Mutations in an antibody Fv modelled against a MIP18 family-like protein

The starting design was an antibody Fv set against loops and a short helical stretch of a MIP18 family-like domain-containing protein from unclassified Chloroflexota. Nothing was measured; all structures and effects on binding were computed. Numbering is sequential along each chain.

Target sequence: MAEDTTPIVSDAEKQEKVLNALQAVLDPEIGLSVIDLDLIREVVFANEEAEVKMVLTTPFCPYGPMLINQIQSVSEQAAEMPVKVTVLPDKWEAPPWLR

Starting design: VH: QITLKESGPTLVKPTQTLTLTCTFSGFSLSTDGGSDSWIRQPPGKALEWLASIPGIDLKFYNPSLKSRLTVTKDTSKNQVVLTMTNMDPVDTATYYCARHTLDPTEYWGQGTLVTVSS VL: DIQMTQSPSSLSTSVGDRVTITCRASQDIGSWLAWYQQKPGKAPKLLIYDATSLLSGVASRFSGSGSGTDFTFTISSLQPEDVATYFCQQYYTTHMTFGQGTKLEIK

This is the structural model for those sequences.
Amino acid sequence: MAEDTTPIVSDAEKQEKVLNALQAVLDPEIGLSVIDLDLIREVVFANEEAEVKMVLTTPFCPYGPMLINQIQSVSEQAAEMPVKVTVLPDKWEAPPWLR
Amino acid sequence: QITLKESGPTLVKPTQTLTLTCTFSGFSLSTDGGSDSWIRQPPGKALEWLASIPGIDLKFYNPSLKSRLTVTKDTSKNQVVLTMTNMDPVDTATYYCARHTLDPTEYWGQGTLVTVSS
Amino acid sequence: DIQMTQSPSSLSTSVGDRVTITCRASQDIGSWLAWYQQKPGKAPKLLIYDATSLLSGVASRFSGSGSGTDFTFTISSLQPEDVATYFCQQYYTTHMTFGQGTKLEIK
């Protein structure tokens, strides 16, 4: 007997797809990916929508809105659902290996 | 002390090409993150953003001027260069270079007045 | 192109007075707004970013408020060294634009 099951894409699998796609998004001031810089803090899923929570490398970033829009666009393509981006008030600290 | 200094001609004739150089001291363009910009201010008027270069391969231009502008970064000379073609008397202004750092801090050169006249 | 309109164009007031300058954006720019001070013959100096955040080392008498399209810059008690022109600037787009400035003088 063939068991015909359709895989259910879990939130963890969708999260991984989003994070992998975001590897291609570079911070314009540093030139490293937003993933390598630890700018992406959380990806959550609720009500067929995702939320990407992030920080900016500096509180005064002239490229902030462009970067946020790019993160939203790339995440929406990867997750295949609407995405909102939330910028957290936390200060960014460079990862130890970048120091 | 981080400092920026604009250099180039102070008098240009209409139709000529203006080249301005911003020279940085007290840090290295090759190793430090941030963004460098050119801004001008006609006498008694508002500041007008011209161009920005956050990385060697990324350049942003004021859309109304983009056909006339080129910005480049030469990390070996610690310089950012602006070229503006087909100068006109309305382009008479003080030209500033500025650097935004990630701290955040913003550094400006003292500016250079460029007069465009026959 | 996002237009930034400041009011008033000039202001003359006394040491110790409260100063209020307004800036209006032609579209919603969230909080992506900065305030600058420019003294005669000098380059602009950044005072406030993100509409309300003081840059380190800026005196606490300076403050900013607002979001969206309407923004206010305040000097709580004017000092002699505050004589300058003040500008707002949006950085919501990479095509940054500035207000025309408000010239502040002491009577």
């Amino acid at each position: 007997m063939a068991e015909d099951t359709t895989p259910i894409v879990s939130d963890a699998e969708k999260q991984e797809k989003v994070l992998n796609a975001l590897q291609a998004v570079l911070d314009p001031e540093i030139g490293l990916s937003v993933i390598d810089l630890d700018l992406i803090r959380e990806v959550v899923f609720a009500n067929e929508e995702a939320e990407v929570k992030m920080v900016l490398t500096t509180p005064f970033c002239p490229y902030g809105p462009m970067l946020i829009n790019q993160i939203q666009s790339v995440s929406e393509q990867a997750a295949e659902m609407p995405v909102k981006v939330t910028v957290l008030p936390d200060k960014w600290e460079a990862p130890p290996w970048l120091r | 002390q981080i400092t920026l200094k604009e250099s180039g001609p102070t008098l240009v004739k209409p139709t000529q090409t203006l080249t301005l150089t911003c020279t940085f001291s007290g840090f290295s363009l090759s190793t430090d993150g941030g963004s460098d910009s050119w801004i001008r201010q006609p006498p008694g008027k508002a500041l007008e953003w011209l161009a920005s270069i956050p990385g060697i391969d990324l350049k942003f231009y004021n859309p109304s001027l983009k056909s006339r502008l080129t910005v480049t970064k030469d990390t070996s000379k610690n310089q950012v260069v602006l070229t503006m073609t087909n100068m006109d008397p309305v382009d008479t202004a003080t030209y500033y270079c500025a650097r935004h750092t990630l701290d955040p801090t913003e550094y400006w050169g003292q500016g250079t007045l460029v007069t465009v006249s026959s | 192109d996002i237009q930034m309109t400041q009011s008033p164009s000039s202001l003359s007031t006394s040491v110790g007075d409260r100063v209020t300058i307004t800036c209006r954006a032609s579209q919603d720019i969230g909080s992506w707004l900065a305030w600058y001070q420019q003294k005669p013959g000098k380059a602009p100096k950044l005072l406030i970013y993100d509409a309300t955040s003081l840059l380190s080392g800026v005196a606490s008498r300076f403050s900013g408020s607002g979001s969206g399209t309407d923004f206010t810059f305040t000097i709580s008690s004017l000092q002699p060294e505050d004589v300058a022109t003040y500008f707002c600037q949006q950085y919501y787009t990479t095509h940054m634009t500035f207000g025309q400035g408000t010239k502040l003088e002491i009577k």

Target Phe60 was surrounded by heavy His100 and Pro104 and light Leu46, Tyr49 and Tyr91. Target Tyr63 hydrogen-bonded to heavy Ser35 and lay against heavy Pro54 and Phe60. Heavy Gly34 and Leu102 met the target loop around Glu29, while light Trp32 covered target Leu56, Gly64, Pro65 and Ile68.

Light Ala34 to Arg, in CDR-L1, gave far lower predicted affinity than the starting design. The alanine had no stable target contact, and the variant could not be placed reliably. A long, charged side chain may not have fitted near target Phe60.

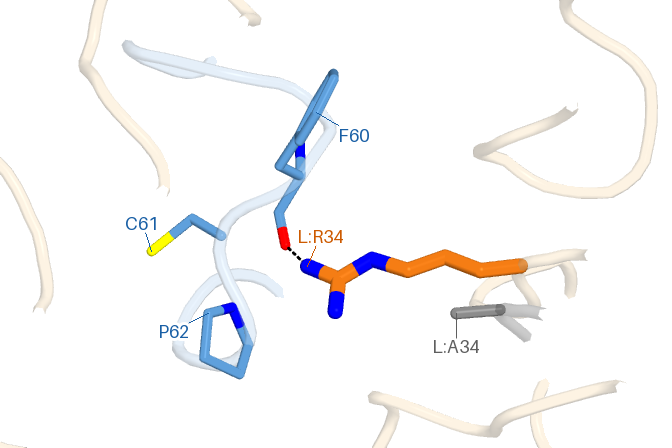
Light Ala34 to Arg, with the old side chain gray, the new one orange, and target Phe60, Cys61 and Pro62 blue. In every panel, a dashed line is a polar contact in that particular model; the discussion ignores those that don't recur across predictions.

Heavy Gly33 to Tyr, in CDR-H1, raised predicted affinity and became the running best. Glycine had only grazed target Glu29, whereas tyrosine lay against target Ile30 and Leu98. Heavy Ser35 gained contact with Glu29, and heavy Gly34 lost its backbone hydrogen bond to it. Covering hydrophobic side chains with a ring probably outweighed that loss.

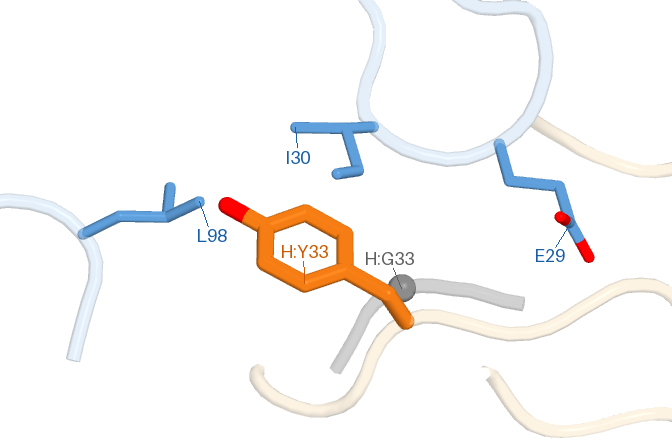
Heavy Gly33 to Tyr, with target Glu29, Ile30 and Leu98.

Light Tyr92 to Leu, in CDR-L3, left predicted affinity essentially unchanged and was not kept. Both residues rested on target Pro65, suggesting that this contact did not require an aromatic ring.

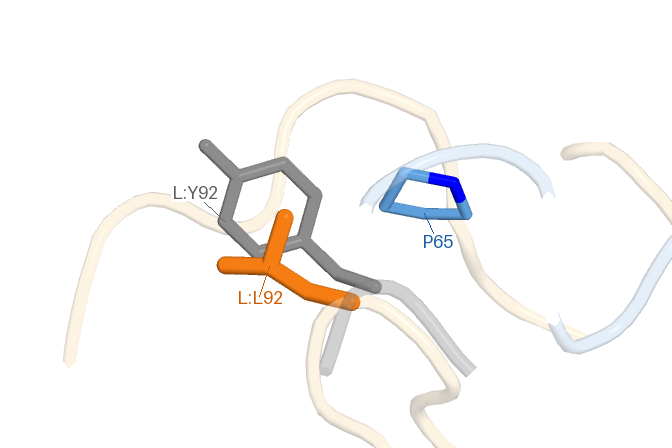
Light Tyr92 to Leu, beside target Pro65.

With heavy Pro54 to Leu and heavy Gly55 to Trp, in CDR-H2, predicted affinity fell far below the running best. Proline had contacted target Pro28, Glu29 and Tyr63, and glycine had just reached Pro28. No dependable complex emerged. The added bulk may have crowded this target loop, but the mutations' effects could not be separated.

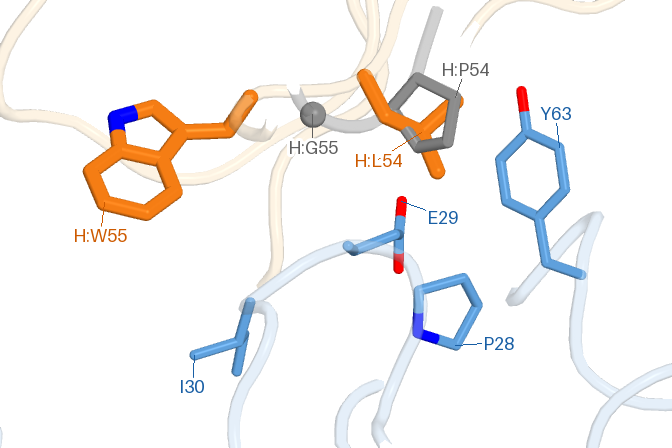
Heavy Pro54 to Leu and Gly55 to Trp, with target Pro28, Glu29, Ile30 and Tyr63.

Pairing heavy Pro54 to Leu with heavy Phe60 to His also made predicted affinity much lower, and left the binding mode uncertain. The CDR-H2 phenylalanine had covered target Tyr63 and Met66, so both mutations altered the surroundings of Tyr63. The more polar histidine may have suited that surface poorly.

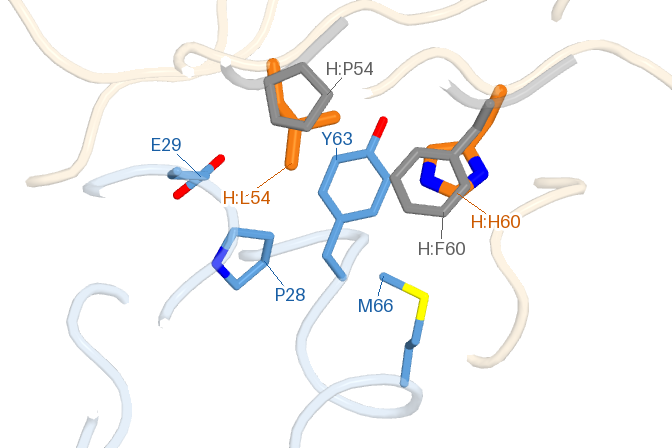
Heavy Pro54 to Leu and Phe60 to His, with target Pro28, Glu29, Tyr63 and Met66.

Heavy Ser35 to Ile, in CDR-H1, lowered predicted affinity sharply, with no convincing placement. Serine had touched target Glu29 and hydrogen-bonded to target Tyr63. Isoleucine is larger and lacks a hydroxyl, and either difference could have mattered.

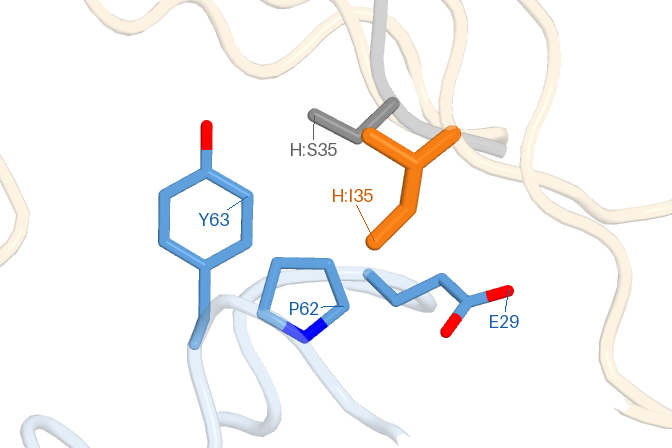
Heavy Ser35 to Ile, with target Glu29, Pro62 and Tyr63.

Heavy Gly55 to Ala with light Met96 to Leu gave higher predicted affinity, and both were carried forward. Alanine, like glycine, only brushed target Pro28, and neither residue at light 96, in CDR-L3, made lasting target contact. The contacts did not explain the gain.

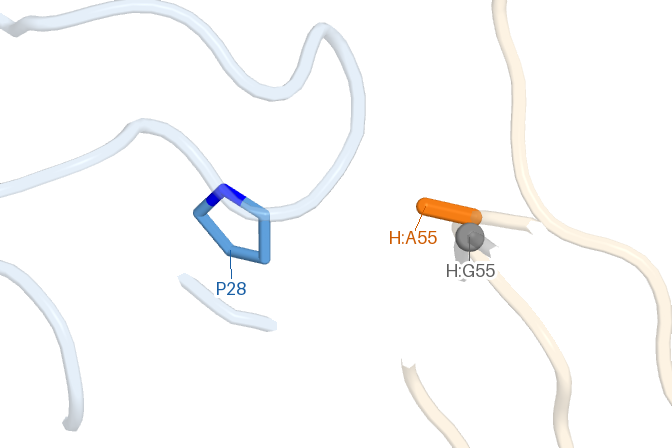
Heavy Gly55 to Ala, beside target Pro28.

For heavy Tyr33 to Met with light Tyr91 to Leu, predicted affinity was far lower and the complex was poorly defined. Heavy Tyr33 had covered target Ile30 and Leu98, while light Tyr91, in CDR-L3, had spanned target Phe60, Cys61 and Pro62. Aliphatic replacements may have failed to reproduce one or both broad ring surfaces.

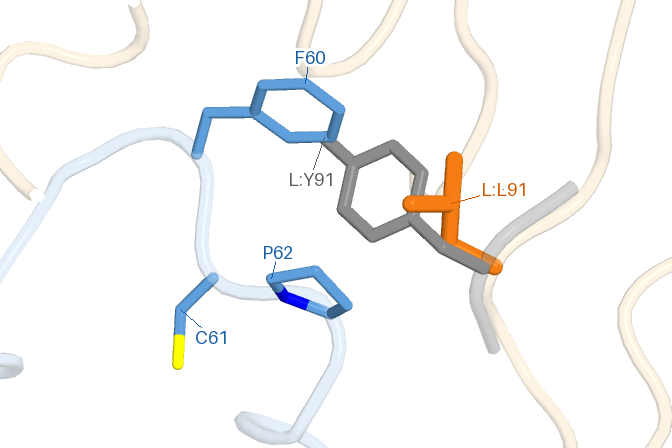
Light Tyr91 to Leu, overlaid on the earlier design's pose, with target Phe60, Cys61 and Pro62.

Heavy Ser35 to Phe with light Tyr91 to Phe brought a large drop in predicted affinity and no trustworthy structure. The first mutation replaced the hydrogen-bond partner of target Tyr63 with a bulky ring; the second removed only a hydroxyl from the ring beside target Phe60. The isoleucine variant made heavy 35 the likelier cause, without proving it.

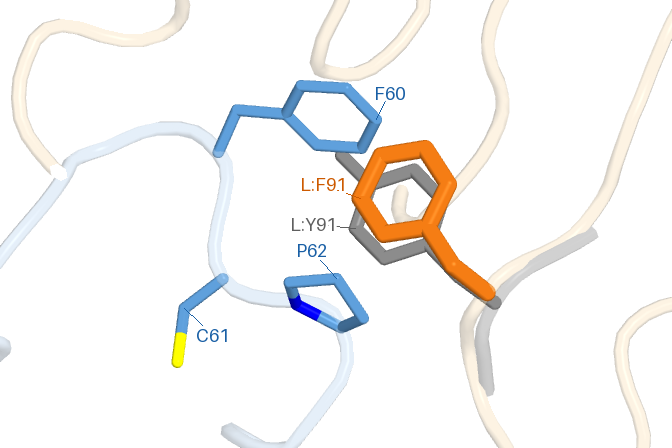
Light Tyr91 to Phe, overlaid on the earlier design's pose, with target Phe60, Cys61 and Pro62.

Light Tyr92 to Lys lowered predicted affinity. Lysine still contacted target Pro65, but since leucine had been tolerated, a charge beside that nonpolar ring was a plausible cost.

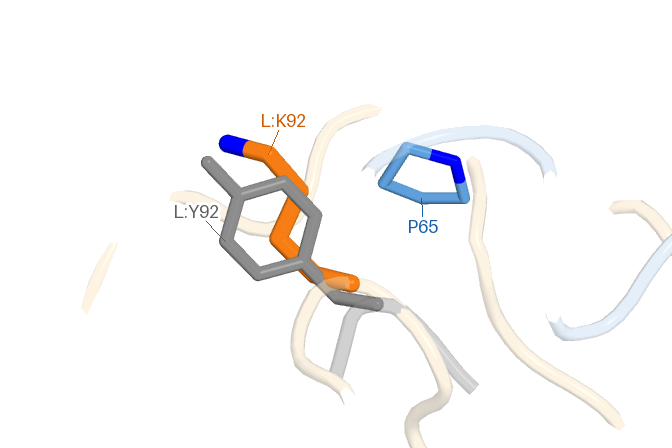
Light Tyr92 to Lys, beside target Pro65.

Heavy Leu58 to Glu with heavy His100 to Leu produced higher predicted affinity and became the running best. Heavy 58, in CDR-H2, lost contact with target Pro28. In CDR-H3, Leu100 gave up histidine's hydrogen bond to the target Phe60 backbone but stayed against target Phe60 and Pro62, and light Ala34 now reached that phenylalanine too. Leucine may have better matched this hydrophobic patch, although neither mutation was tested alone.

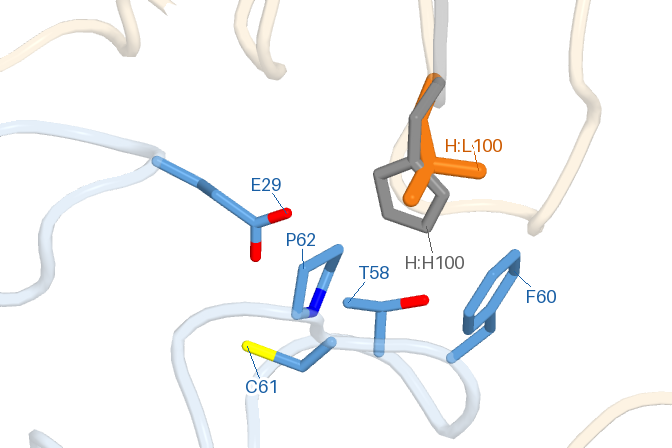
Heavy His100 to Leu, with target Glu29, Thr58, Phe60, Cys61 and Pro62.

After heavy Tyr33 to Ala and heavy Phe60 to Thr, predicted affinity was lower. Alanine retained target Ile30 but not Leu98, and threonine no longer engaged target Tyr63 or Met66. Heavy Ser35 lost its hydrogen bond to Tyr63, although light Thr94 gained contact there. The shorter side chains presumably left hydrophobic surface uncovered.

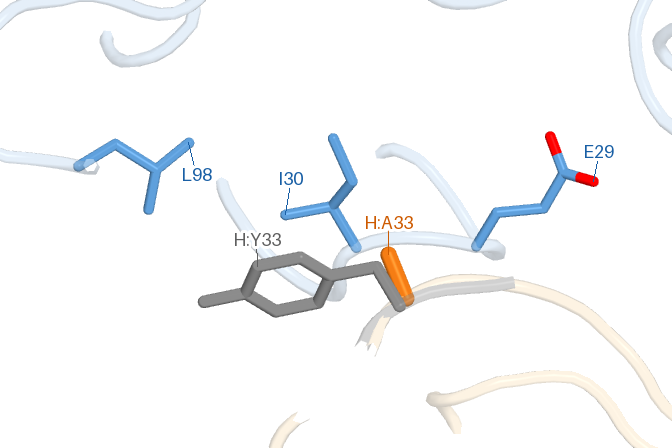
Heavy Tyr33 to Ala, with target Glu29, Ile30 and Leu98.

Heavy Pro104 to Val, in CDR-H3, gave lower predicted affinity. Valine preserved the contacts with target Pro59 and Phe60, but light Ala34 no longer reached the latter. Proline's rigidity may have helped shape the pocket.

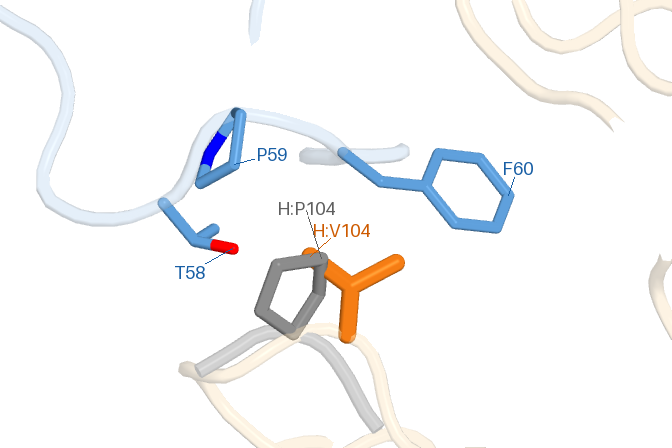
Heavy Pro104 to Val, with target Thr58, Pro59 and Phe60.

Combining heavy Ala55 to Ser with heavy Leu100 to Val lowered predicted affinity. In the running best, Ala55 now formed a backbone hydrogen bond with target Pro28 and lay against target Glu29 and Ile30. Serine traded the Glu29 packing for a hydrogen bond to that residue's backbone, while heavy Gly34 lost its own bond to Glu29, which had re-formed. Valine still touched target Pro62 and Phe60, perhaps less snugly. Either mutation could have been responsible.

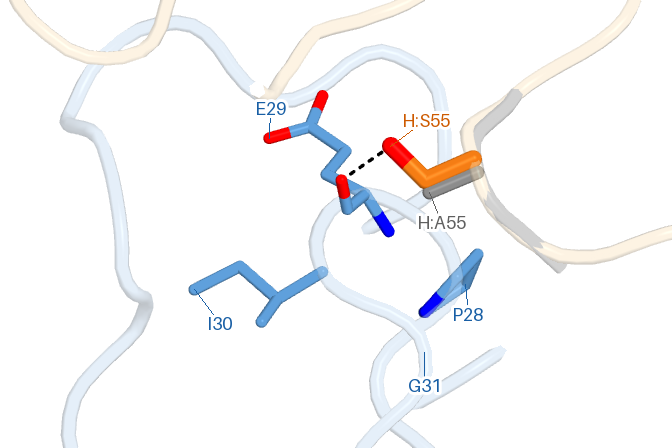
Heavy Ala55 to Ser, with target Pro28, Glu29, Ile30 and Gly31.

Heavy Pro104 to Phe with light Trp32 to Val left predicted affinity far lower and the Fv without a reliable position. Phenylalanine may have overfilled proline's place beside target Pro59 and Phe60. In CDR-L1, valine was probably too small to replace tryptophan across target Leu56, Gly64, Pro65 and Ile68.

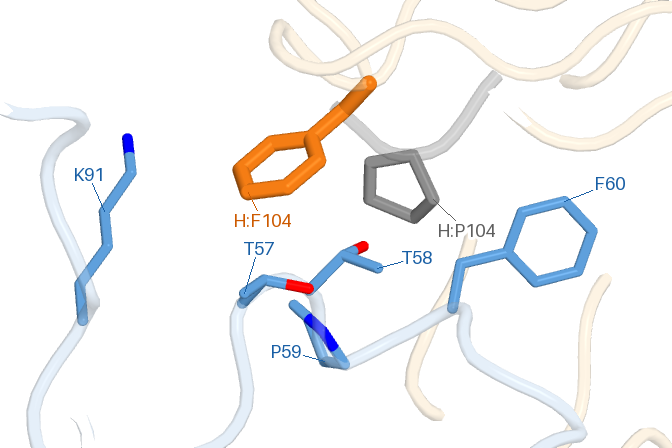
Heavy Pro104 to Phe, with target Thr57, Thr58, Pro59, Phe60 and Lys91.

With heavy Gly34 to Ile and heavy Ser52 to Arg, predicted affinity fell steeply and no credible complex was obtained. Glycine had bonded to the backbone of target Glu29, and serine, in CDR-H2, had skimmed target Tyr63. One or both sites may have lacked room for a large residue.

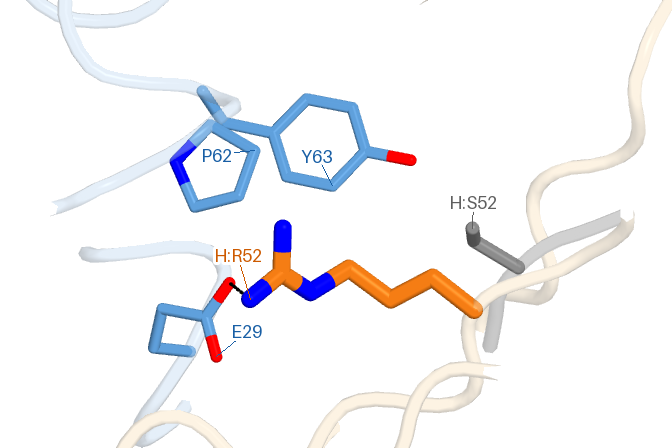
Heavy Ser52 to Arg, with target Glu29, Pro62 and Tyr63.

Heavy Pro54 to Leu with heavy Ala55 to Glu resulted in lower predicted affinity. Leucine kept the contacts with target Pro28 and Tyr63, but glutamate touched only target Glu29, a like charge. Backbone hydrogen bonds from heavy 55 and Ile56 to Pro28, and from heavy Gly34 to Glu29, disappeared, and heavy Ser52 replaced Ser35 as the partner of Tyr63. Repulsion or loss of the proline may have shifted CDR-H2.

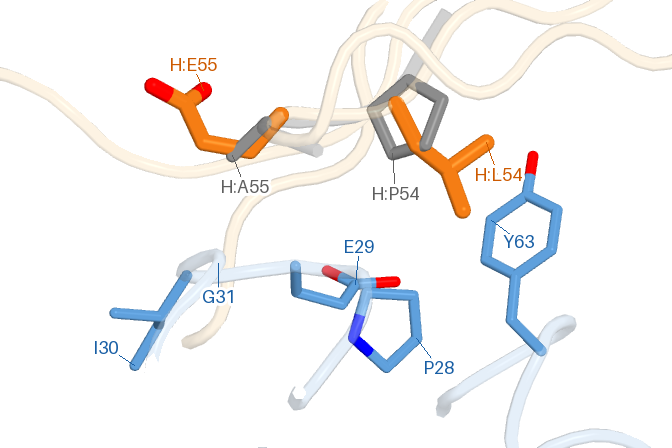
Heavy Ala55 to Glu and Pro54 to Leu, with target Pro28, Glu29, Ile30, Gly31 and Tyr63.

The best design overall carried heavy Gly33 to Tyr, Gly55 to Ala, Leu58 to Glu and His100 to Leu, plus light Met96 to Leu. Its predicted affinity was far higher than at the start, and its interface was modelled with moderate confidence.

Final design: VH: QITLKESGPTLVKPTQTLTLTCTFSGFSLSTDYGSDSWIRQPPGKALEWLASIPAIDEKFYNPSLKSRLTVTKDTSKNQVVLTMTNMDPVDTATYYCARLTLDPTEYWGQGTLVTVSS VL: DIQMTQSPSSLSTSVGDRVTITCRASQDIGSWLAWYQQKPGKAPKLLIYDATSLLSGVASRFSGSGSGTDFTFTISSLQPEDVATYFCQQYYTTHLTFGQGTKLEIK

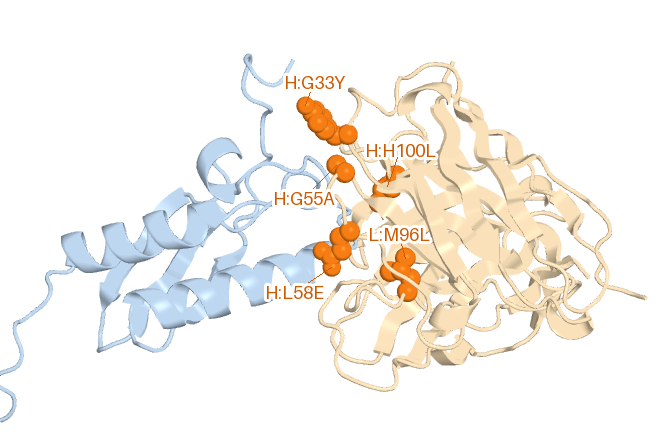
The final complex, with the target pale blue, the binder pale orange and side chains that differ from the start as orange spheres.

Overall, the predictions favored a largely nonpolar pocket around target Pro59, Phe60 and Pro62, built from heavy Leu100 and Pro104 and light Ala34, Leu46, Tyr49 and Tyr91. They favored an aromatic ring at heavy 33 over target Ile30 and Leu98 and, on the evidence of paired mutations, keeping the rings of heavy Phe60 and light Trp32 against the target helix. Small residues at heavy 34 and 55, together with heavy Pro54, suited backbone hydrogen bonding to target Pro28 and Glu29, while heavy Ser35 supplied a compact hydroxyl for target Tyr63. Light 92 accepted tyrosine or leucine. The predictions disfavored positive charge at light 34 or 92, bulk at heavy 35, replacement of heavy Pro104, and combinations that put large or polar residues at heavy 55.